Student: The target is PatD, a cyanobacterial heterocyst frequency control protein, and the site is a mostly helical surface with an adjoining loop.

Target sequence: MLSNDRQQRYRELREQLEELRHQGEGDSLEIATLKTGVDRAQQFLQSQVLPVSISGLNSAEESRTQSYHTELHKQLRLLATDVLFLGSARQASTRQQRQAQIRDRLTTLLRYCDILLEEDSRPAE

Starting nanobody: QVQLQESGGGLVQAGGSLRLSCAASGNTSGIIAMGWYRQAPGKEREFVAGIDEEGTTYYADSVKGRFTISRDNAKNTVYLQMNSLKPEDTAVYYCAVLSYTRGGLTSLEIYWGQGTQVTVSS

Co-folded model of the target and the binder:
């Protein structure tokens, strides 16, 4: 039941990140909407994902899972940073660079969620 | 509360160099990024350079190759080395700090210095 609970939380995080990716790809990009979504994802990660126990995993799986949790947390902080830098810049070329970086970071975050979902459903060896 | 103290502005001839500094003090434990913005008279404030918590640097196209941002984490200080200055670089330069206001619960916010005047004469 612990792995099932973790899977559900990873799926919810993934859904929030996917919504953010769609919001960041539109022609009518709204920085305030992105900021709100990033804050929500960060709060969800901190309150619903990181506190869940991973003690049911073997030693190698536990270490990998902890590393991805640490990386998710860092990448979300970096995403928040990107959004604030974008929101306070008016130059078109700077905004395009920030939008591309936001897109790339969201792709990385989604990949980490997919890795966690795959690893969490794998039978222990 | 984060407090920011800027220095290093002034008057310089085109082609010259200046080094800006901004020291953060007070509640600095939530700081994860620092940067510089500028505002010329009658224009909106624009991004100049930023440095994130991994040390990755970001530059506006107009300053890339001429300006270098760096930070000293032990001193909570960010620097902007400005080389090959042009009259178009004339502006008030603002230090910016991105910080969380409460551990683990709040959004990331941007805090501003008072600004330092940089004037580049032709």
């Amino acid at each position: 039941m612990l792995s099932n609970d973790r899977q559900q939380r990873y799926r919810e995080l993934r859904e929030q990140l996917e919504e953010l990716r769609h919001q960041g790809e539109g022609d009518s990009l709204e920085i305030a909407t992105l900021k709100t979504g990033v804050d929500r994802a960060q709060q969800f990660l901190q309150s619903q994902v990181l506190p869940v126990s991973i003690s049911g995993l073997n030693s190698a799986e536990e270490s990998r899972t902890q590393s991805y949790h640490t990386e998710l947390h860092k990448q979300l902080r970096l995403l928040a940073t990107d959004v604030l830098f974008l929101g306070s810049a008016r130059q078109a070329s700077t905004r395009q660079q920030r939008q591309a970086q936001i897109r790339d970071r969201l792709t990385t975050l989604l990949r980490y969620c997919d890795i966690l979902l795959e690893e969490d459903s794998r039978p222990a060896e | 509360q984060v407090q920011l103290q800027e220095s290093g502005g002034g008057l310089v001839q085109a082609g010259g160099s200046l080094r800006l500094s901004c020291a953060a003090s007070g509640n600095t434990s939530g700081i994860i990024a620092m940067g510089w913005y500028r505002q010329a008279p009658g224009k909106e404030r624009e991004f100049v350079a930023g440095i994130d918590e991994e040390g990755t640097t970001y530059y506006a196209d107009s300053v890339k190759g001429r300006f270098t941002i760096s930070r000293d984490n032990a001193k909570n200080t960010v620097y902007l080395q400005m080389n090959s200055l042009k009259p178009e670089d004339t502006a008030v330069y603002y230090c910016a700090v991105l910080s969380y206001t409460r551990g683990g619960l709040t959004s990331l916010e941007i805090y501003w210095g008072q600004g330092t005047q940089v004037t580049v004469s032709s």

Tutor: All structures and binding effects here come from a prediction model, not from experiments. Numbering runs sequentially along each chain, without an antibody scheme.

Student: Binder E54 salt-bridges target K74 and touches L78, while binder S107 hydrogen-bonds to target K35 and touches D39. What about E to D at position 54 with S to K at position 107?

Tutor: Predicted affinity falls. The shorter aspartate keeps the salt bridge but misses target L78, and the lysine finds no steady partner. Either loss may contribute.

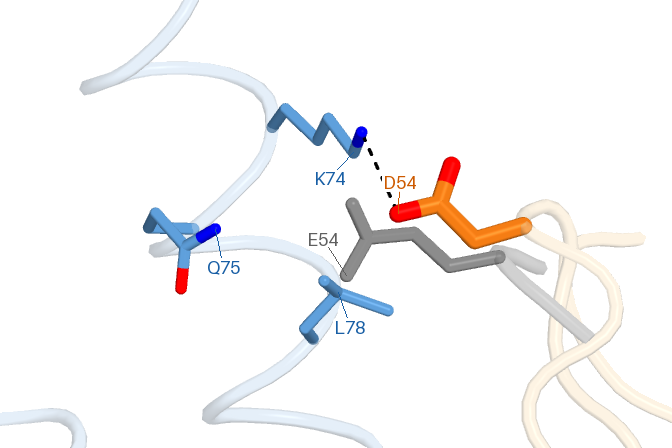
E to D at position 54 near target K74 and L78, with the old side chain gray, the new orange and target residues blue. Only one of the repeated predictions is pictured each time, with dashes for its possible hydrogen bonds; the discussion ignores those that don't recur across predictions.

Student: Next come I to D at position 32, D to I at position 52 and Y to Q at position 58. The originals touch target R77, L78, and R98 plus Q101, respectively.

Tutor: This mutant scores far below the start, with no reliable placement on the target. Removing the nonpolar surface of binder I32 and Y58 may hurt.

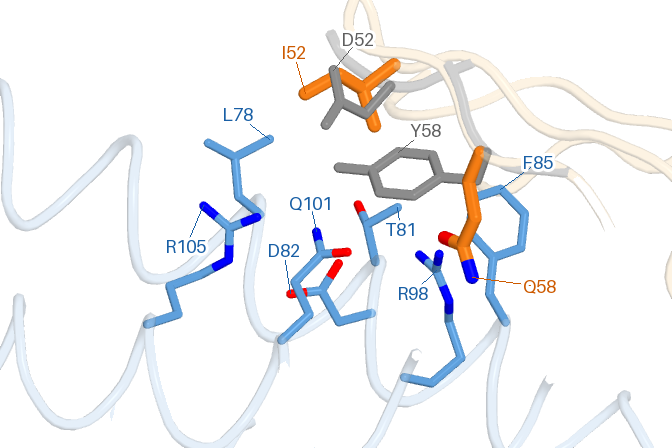
Y to Q at position 58 and D to I at position 52, overlaid on the earlier pose near target L78, R98 and Q101.

Student: And Y to K at position 58 with E to D at position 109? The tyrosine hydrogen-bonds to target Q101; the glutamate grazes target K35 and L84.

Tutor: Predicted affinity falls sharply, and the binding geometry is uncertain. Lysine beside the positive target R98 is a plausible problem.

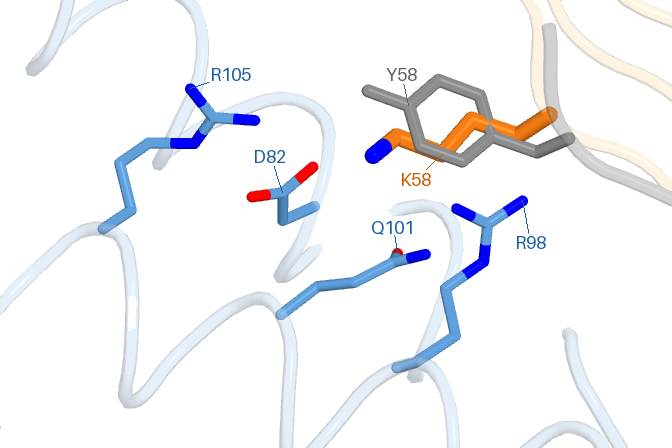
Y to K at position 58, near target D82, R98 and Q101.

Student: Binder Y100 hydrogen-bonds to target Q42 and leans on R77; binder I110 brushes target L84. What about Y to R at position 100, S to N at position 107 and I to L at position 110?

Tutor: It scores far below the start, without a trustworthy complex. Arginine may sit poorly near target R77, though its effect isn't isolated.

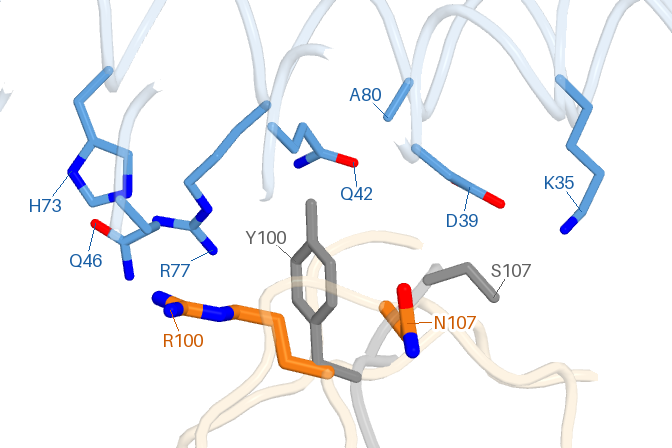
Y to R at position 100 and S to N at position 107, near target D39, Q42 and R77.

Student: Binder L98 rests against target T81, L84 and F85. How does L to Y at position 98 fare with E to G at position 54, the partner of target K74?

Tutor: Predicted affinity is about level, so the start remains the working design. The tyrosine touches target L84 and F85, while glycine gives up the salt bridge. The binder shifts, gaining contacts with target T81 but losing some with R77, A80 and L84, and binder D52 nears the like-charged target D82. Gains and losses may cancel.

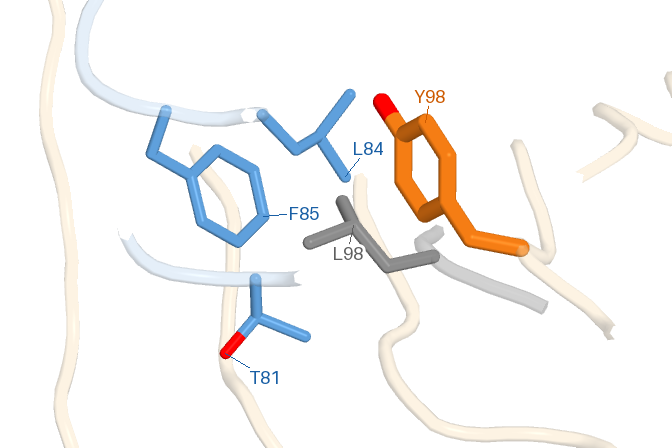
L to Y at position 98, beside target T81, L84 and F85.

Student: Binder E53 salt-bridges target R77. Suppose we combine E to D at position 53, Y to F at position 58 and Y to T at position 100?

Tutor: Predicted affinity falls steeply, and no dependable arrangement emerges. Both tyrosines make hydrogen bonds in the working design, so losing their ring hydroxyls could matter.

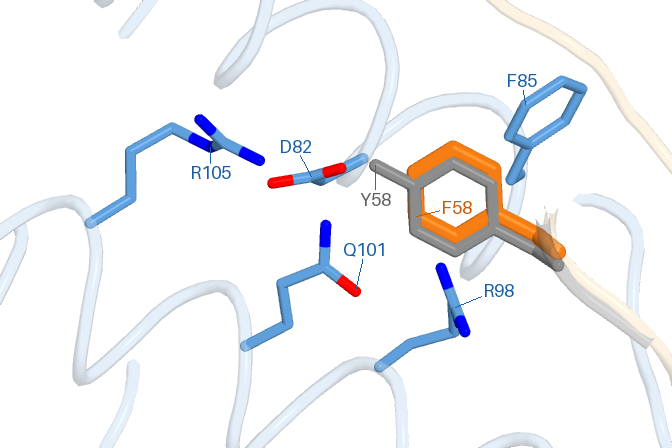
Y to F at position 58, overlaid on the earlier pose near target R98 and Q101.

Student: What about D to Y at position 52 and L to A at position 105? The aspartate touches target L78, and the leucine skims target Q46.

Tutor: The mutant scores about the same and isn't kept. The tyrosine covers target L78, T81 and F85 and hydrogen-bonds to D82, but binder E54 loses its contacts, perhaps offsetting that gain.

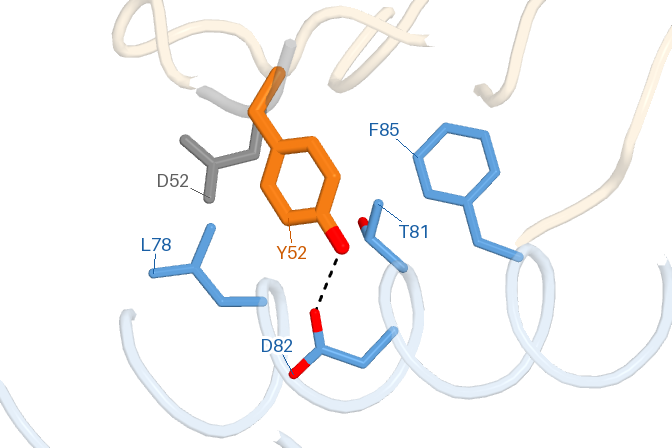
D to Y at position 52, among target L78, T81, D82 and F85.

Student: Binder G50 just reaches target F85, and binder S107 lies against target D39. What follows from G to N at position 50 and S to D at position 107?

Tutor: A large fall in predicted affinity, with the placement unresolved. Asparagine might crowd target F85, or aspartate might repel target D39.

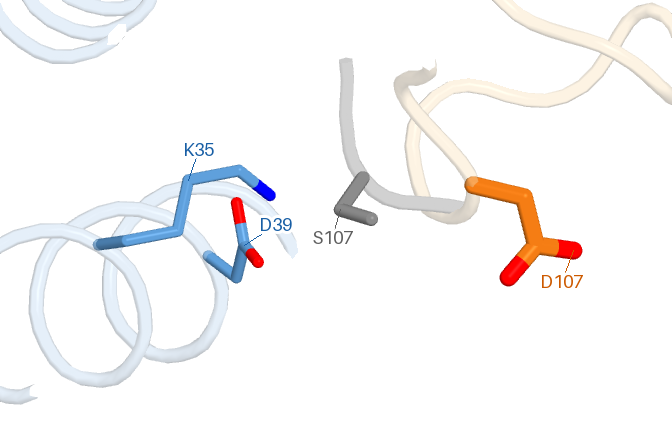
S to D at position 107, overlaid on the earlier pose near target K35 and D39.

Student: Consider D to W at position 52, beside target L78, with L to H at position 108. That leucine contacts target A80, T81 and L84, and its backbone bonds to target K35.

Tutor: This scores far below the working design, and its contacts can't be read reliably. Polar histidine may suit that largely nonpolar patch poorly, or tryptophan may be too bulky.

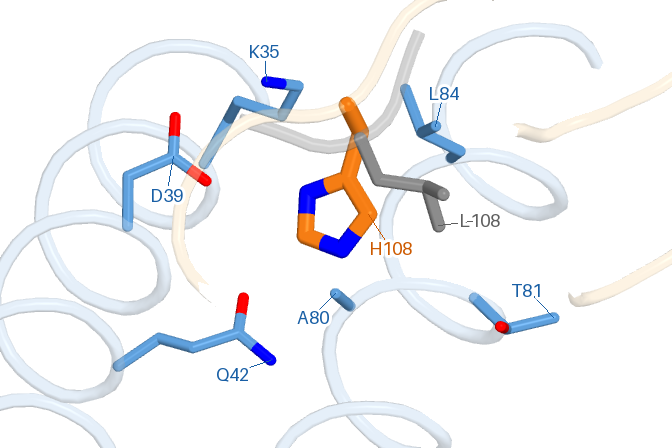
L to H at position 108, overlaid on the earlier pose near target A80, T81 and L84.

Student: How about L to F at position 98, against target T81, L84 and F85, with G to T at position 104, which has no steady partner?

Tutor: Predicted affinity rises, and this becomes the working design. Phenylalanine lies against target L84 and F85, while threonine stays free. The binder shifts: its Y100 hydrogen-bonds to target D39 and its D52 reaches target T81, though its L108 loses the backbone bond. The ring may suit this hydrophobic patch, but the credit could be shared.

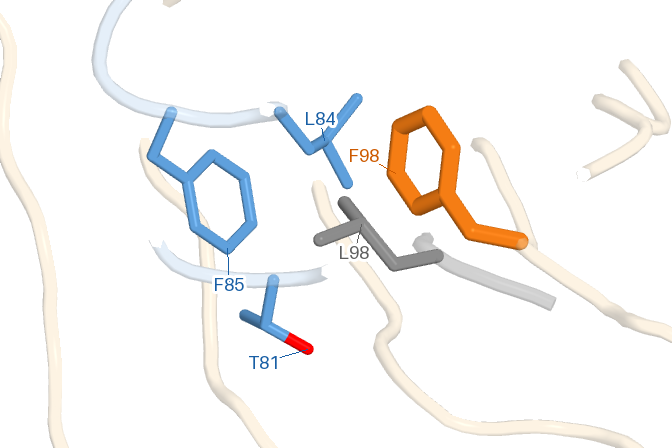
L to F at position 98, beside target T81, L84 and F85.

Student: Now take Y to D at position 58, T to Q at position 106 and S to R at position 107. The tyrosine bonds to target D82 and Q101, the threonine grazes target Q43, and the serine touches target D39.

Tutor: It scores below the working design. Aspartate salt-bridges target R98 and glutamine meets target Q42, Q43 and Q46, but arginine finds no lasting contact. Lost hydrogen bonds from binder Y58 and Y100 may outweigh the gains.

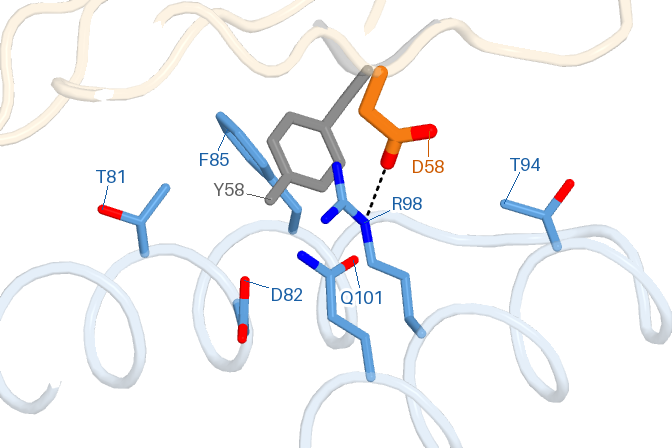
Y to D at position 58, near target D82, F85 and R98.

Student: Binder D52 touches target L78 and T81, and binder E53 pairs with target R77. What about D to N at position 52 and E to F at position 53?

Tutor: The mutant scores above the working design, so both changes carry forward. Asparagine hydrogen-bonds to target T81, and phenylalanine spreads over target K74, R77 and L78. Lysine and arginine have long hydrocarbon stems, so ring packing may compensate for the lost salt bridge.

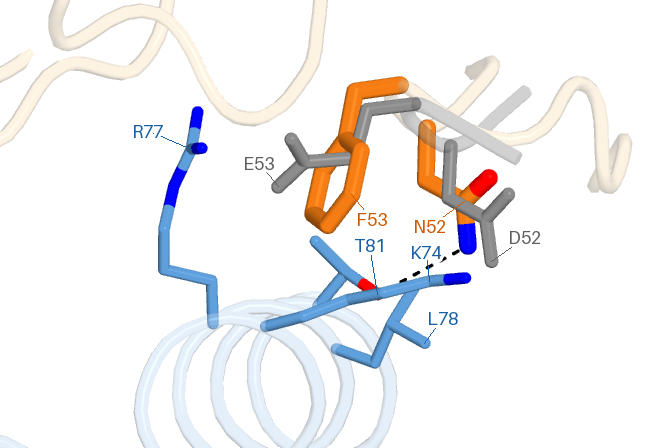
E to F at position 53 and D to N at position 52, near target K74, R77, L78 and T81.

Student: And Y to F at position 100 with L to N at position 108? The tyrosine bonds to target D39 and touches Q42 and A80; the leucine touches target L84.

Tutor: Predicted affinity falls. Phenylalanine keeps only target A80, and asparagine has no stable partner. The missing hydroxyl or the lost leucine could be responsible.

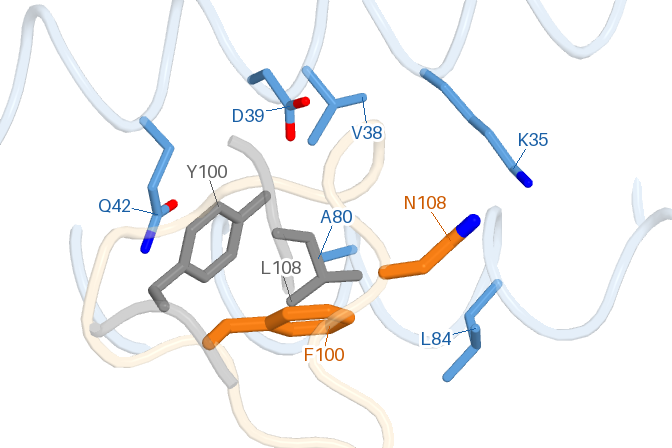
Y to F at position 100 and L to N at position 108, near target D39, A80 and L84.

Student: What of L to I at position 105, T to I at position 106 and S to K at position 107? The originals only brush target Q43 or D39.

Tutor: Predicted affinity rises, and all three join the working design. Binder I106 nestles against target Q43 and Q46, and binder T104 and I106 make backbone hydrogen bonds to that Q43. This may outweigh binder Y100 losing its bond and binder L108 leaving target L84. Binder I105 and K107 hardly touch the target.

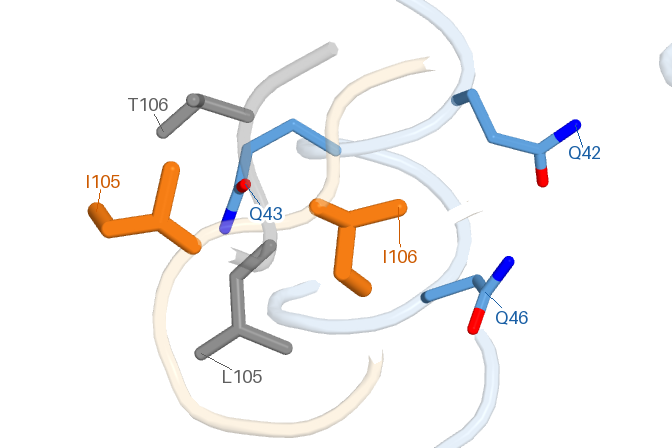
T to I at position 106 and L to I at position 105, near target Q42, Q43 and Q46.

Student: Consider Y to F at position 100, R to I at position 102 and L to N at position 108. The tyrosine touches target Q42 and A80, the arginine is free, and the leucine grazes target D39.

Tutor: It scores below the working design. Phenylalanine keeps both contacts, isoleucine stays free, and asparagine hydrogen-bonds to target D39, so the local contacts don't explain the fall. Packing lost by binder I32 and F53 might contribute.

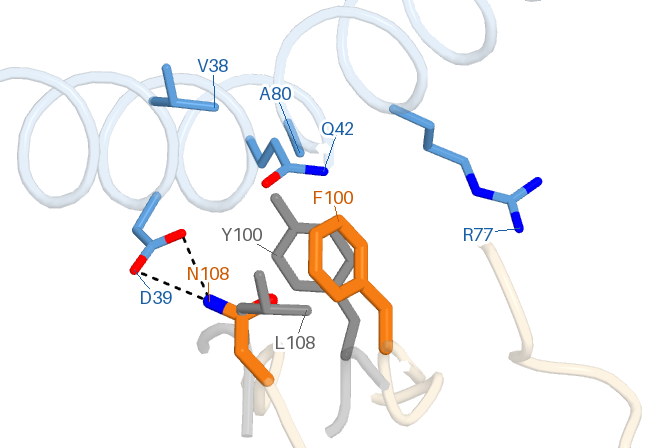
Y to F at position 100 and L to N at position 108, near target D39, Q42 and A80.

Student: Which design comes out best?

Tutor: The one carrying N52, F53, F98, T104, I105, I106 and K107. Its predicted affinity is far above the start's, and its interface is modelled with confidence.

Final sequence: QVQLQESGGGLVQAGGSLRLSCAASGNTSGIIAMGWYRQAPGKEREFVAGINFEGTTYYADSVKGRFTISRDNAKNTVYLQMNSLKPEDTAVYYCAVFSYTRGTIIKLEIYWGQGTQVTVSS

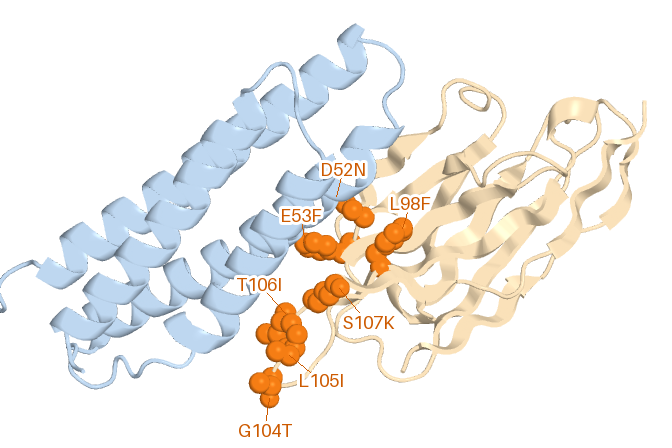
The final complex, with the target pale blue, the binder pale orange and side chains that differ from the start as orange spheres.

Student: What does this target want from a binder?

Tutor: The predictions favor nonpolar and aromatic side chains along its helices: binder I32 and F53 around target R77 and T81, binder F98 on target L84, and binder A33, F47 and Y58 around target F85. They also favor a neutral hydrogen-bonding partner for target T81 at position 52, tyrosine at 100 against target Q42 and A80, and isoleucine at 106 in a loop whose backbone bonds to target Q43.

They argue against replacing binder Y58 or Y100, or making binder L108 polar, since every such mutant scores lower. The changes always come in groups, though, so each preference is an inference.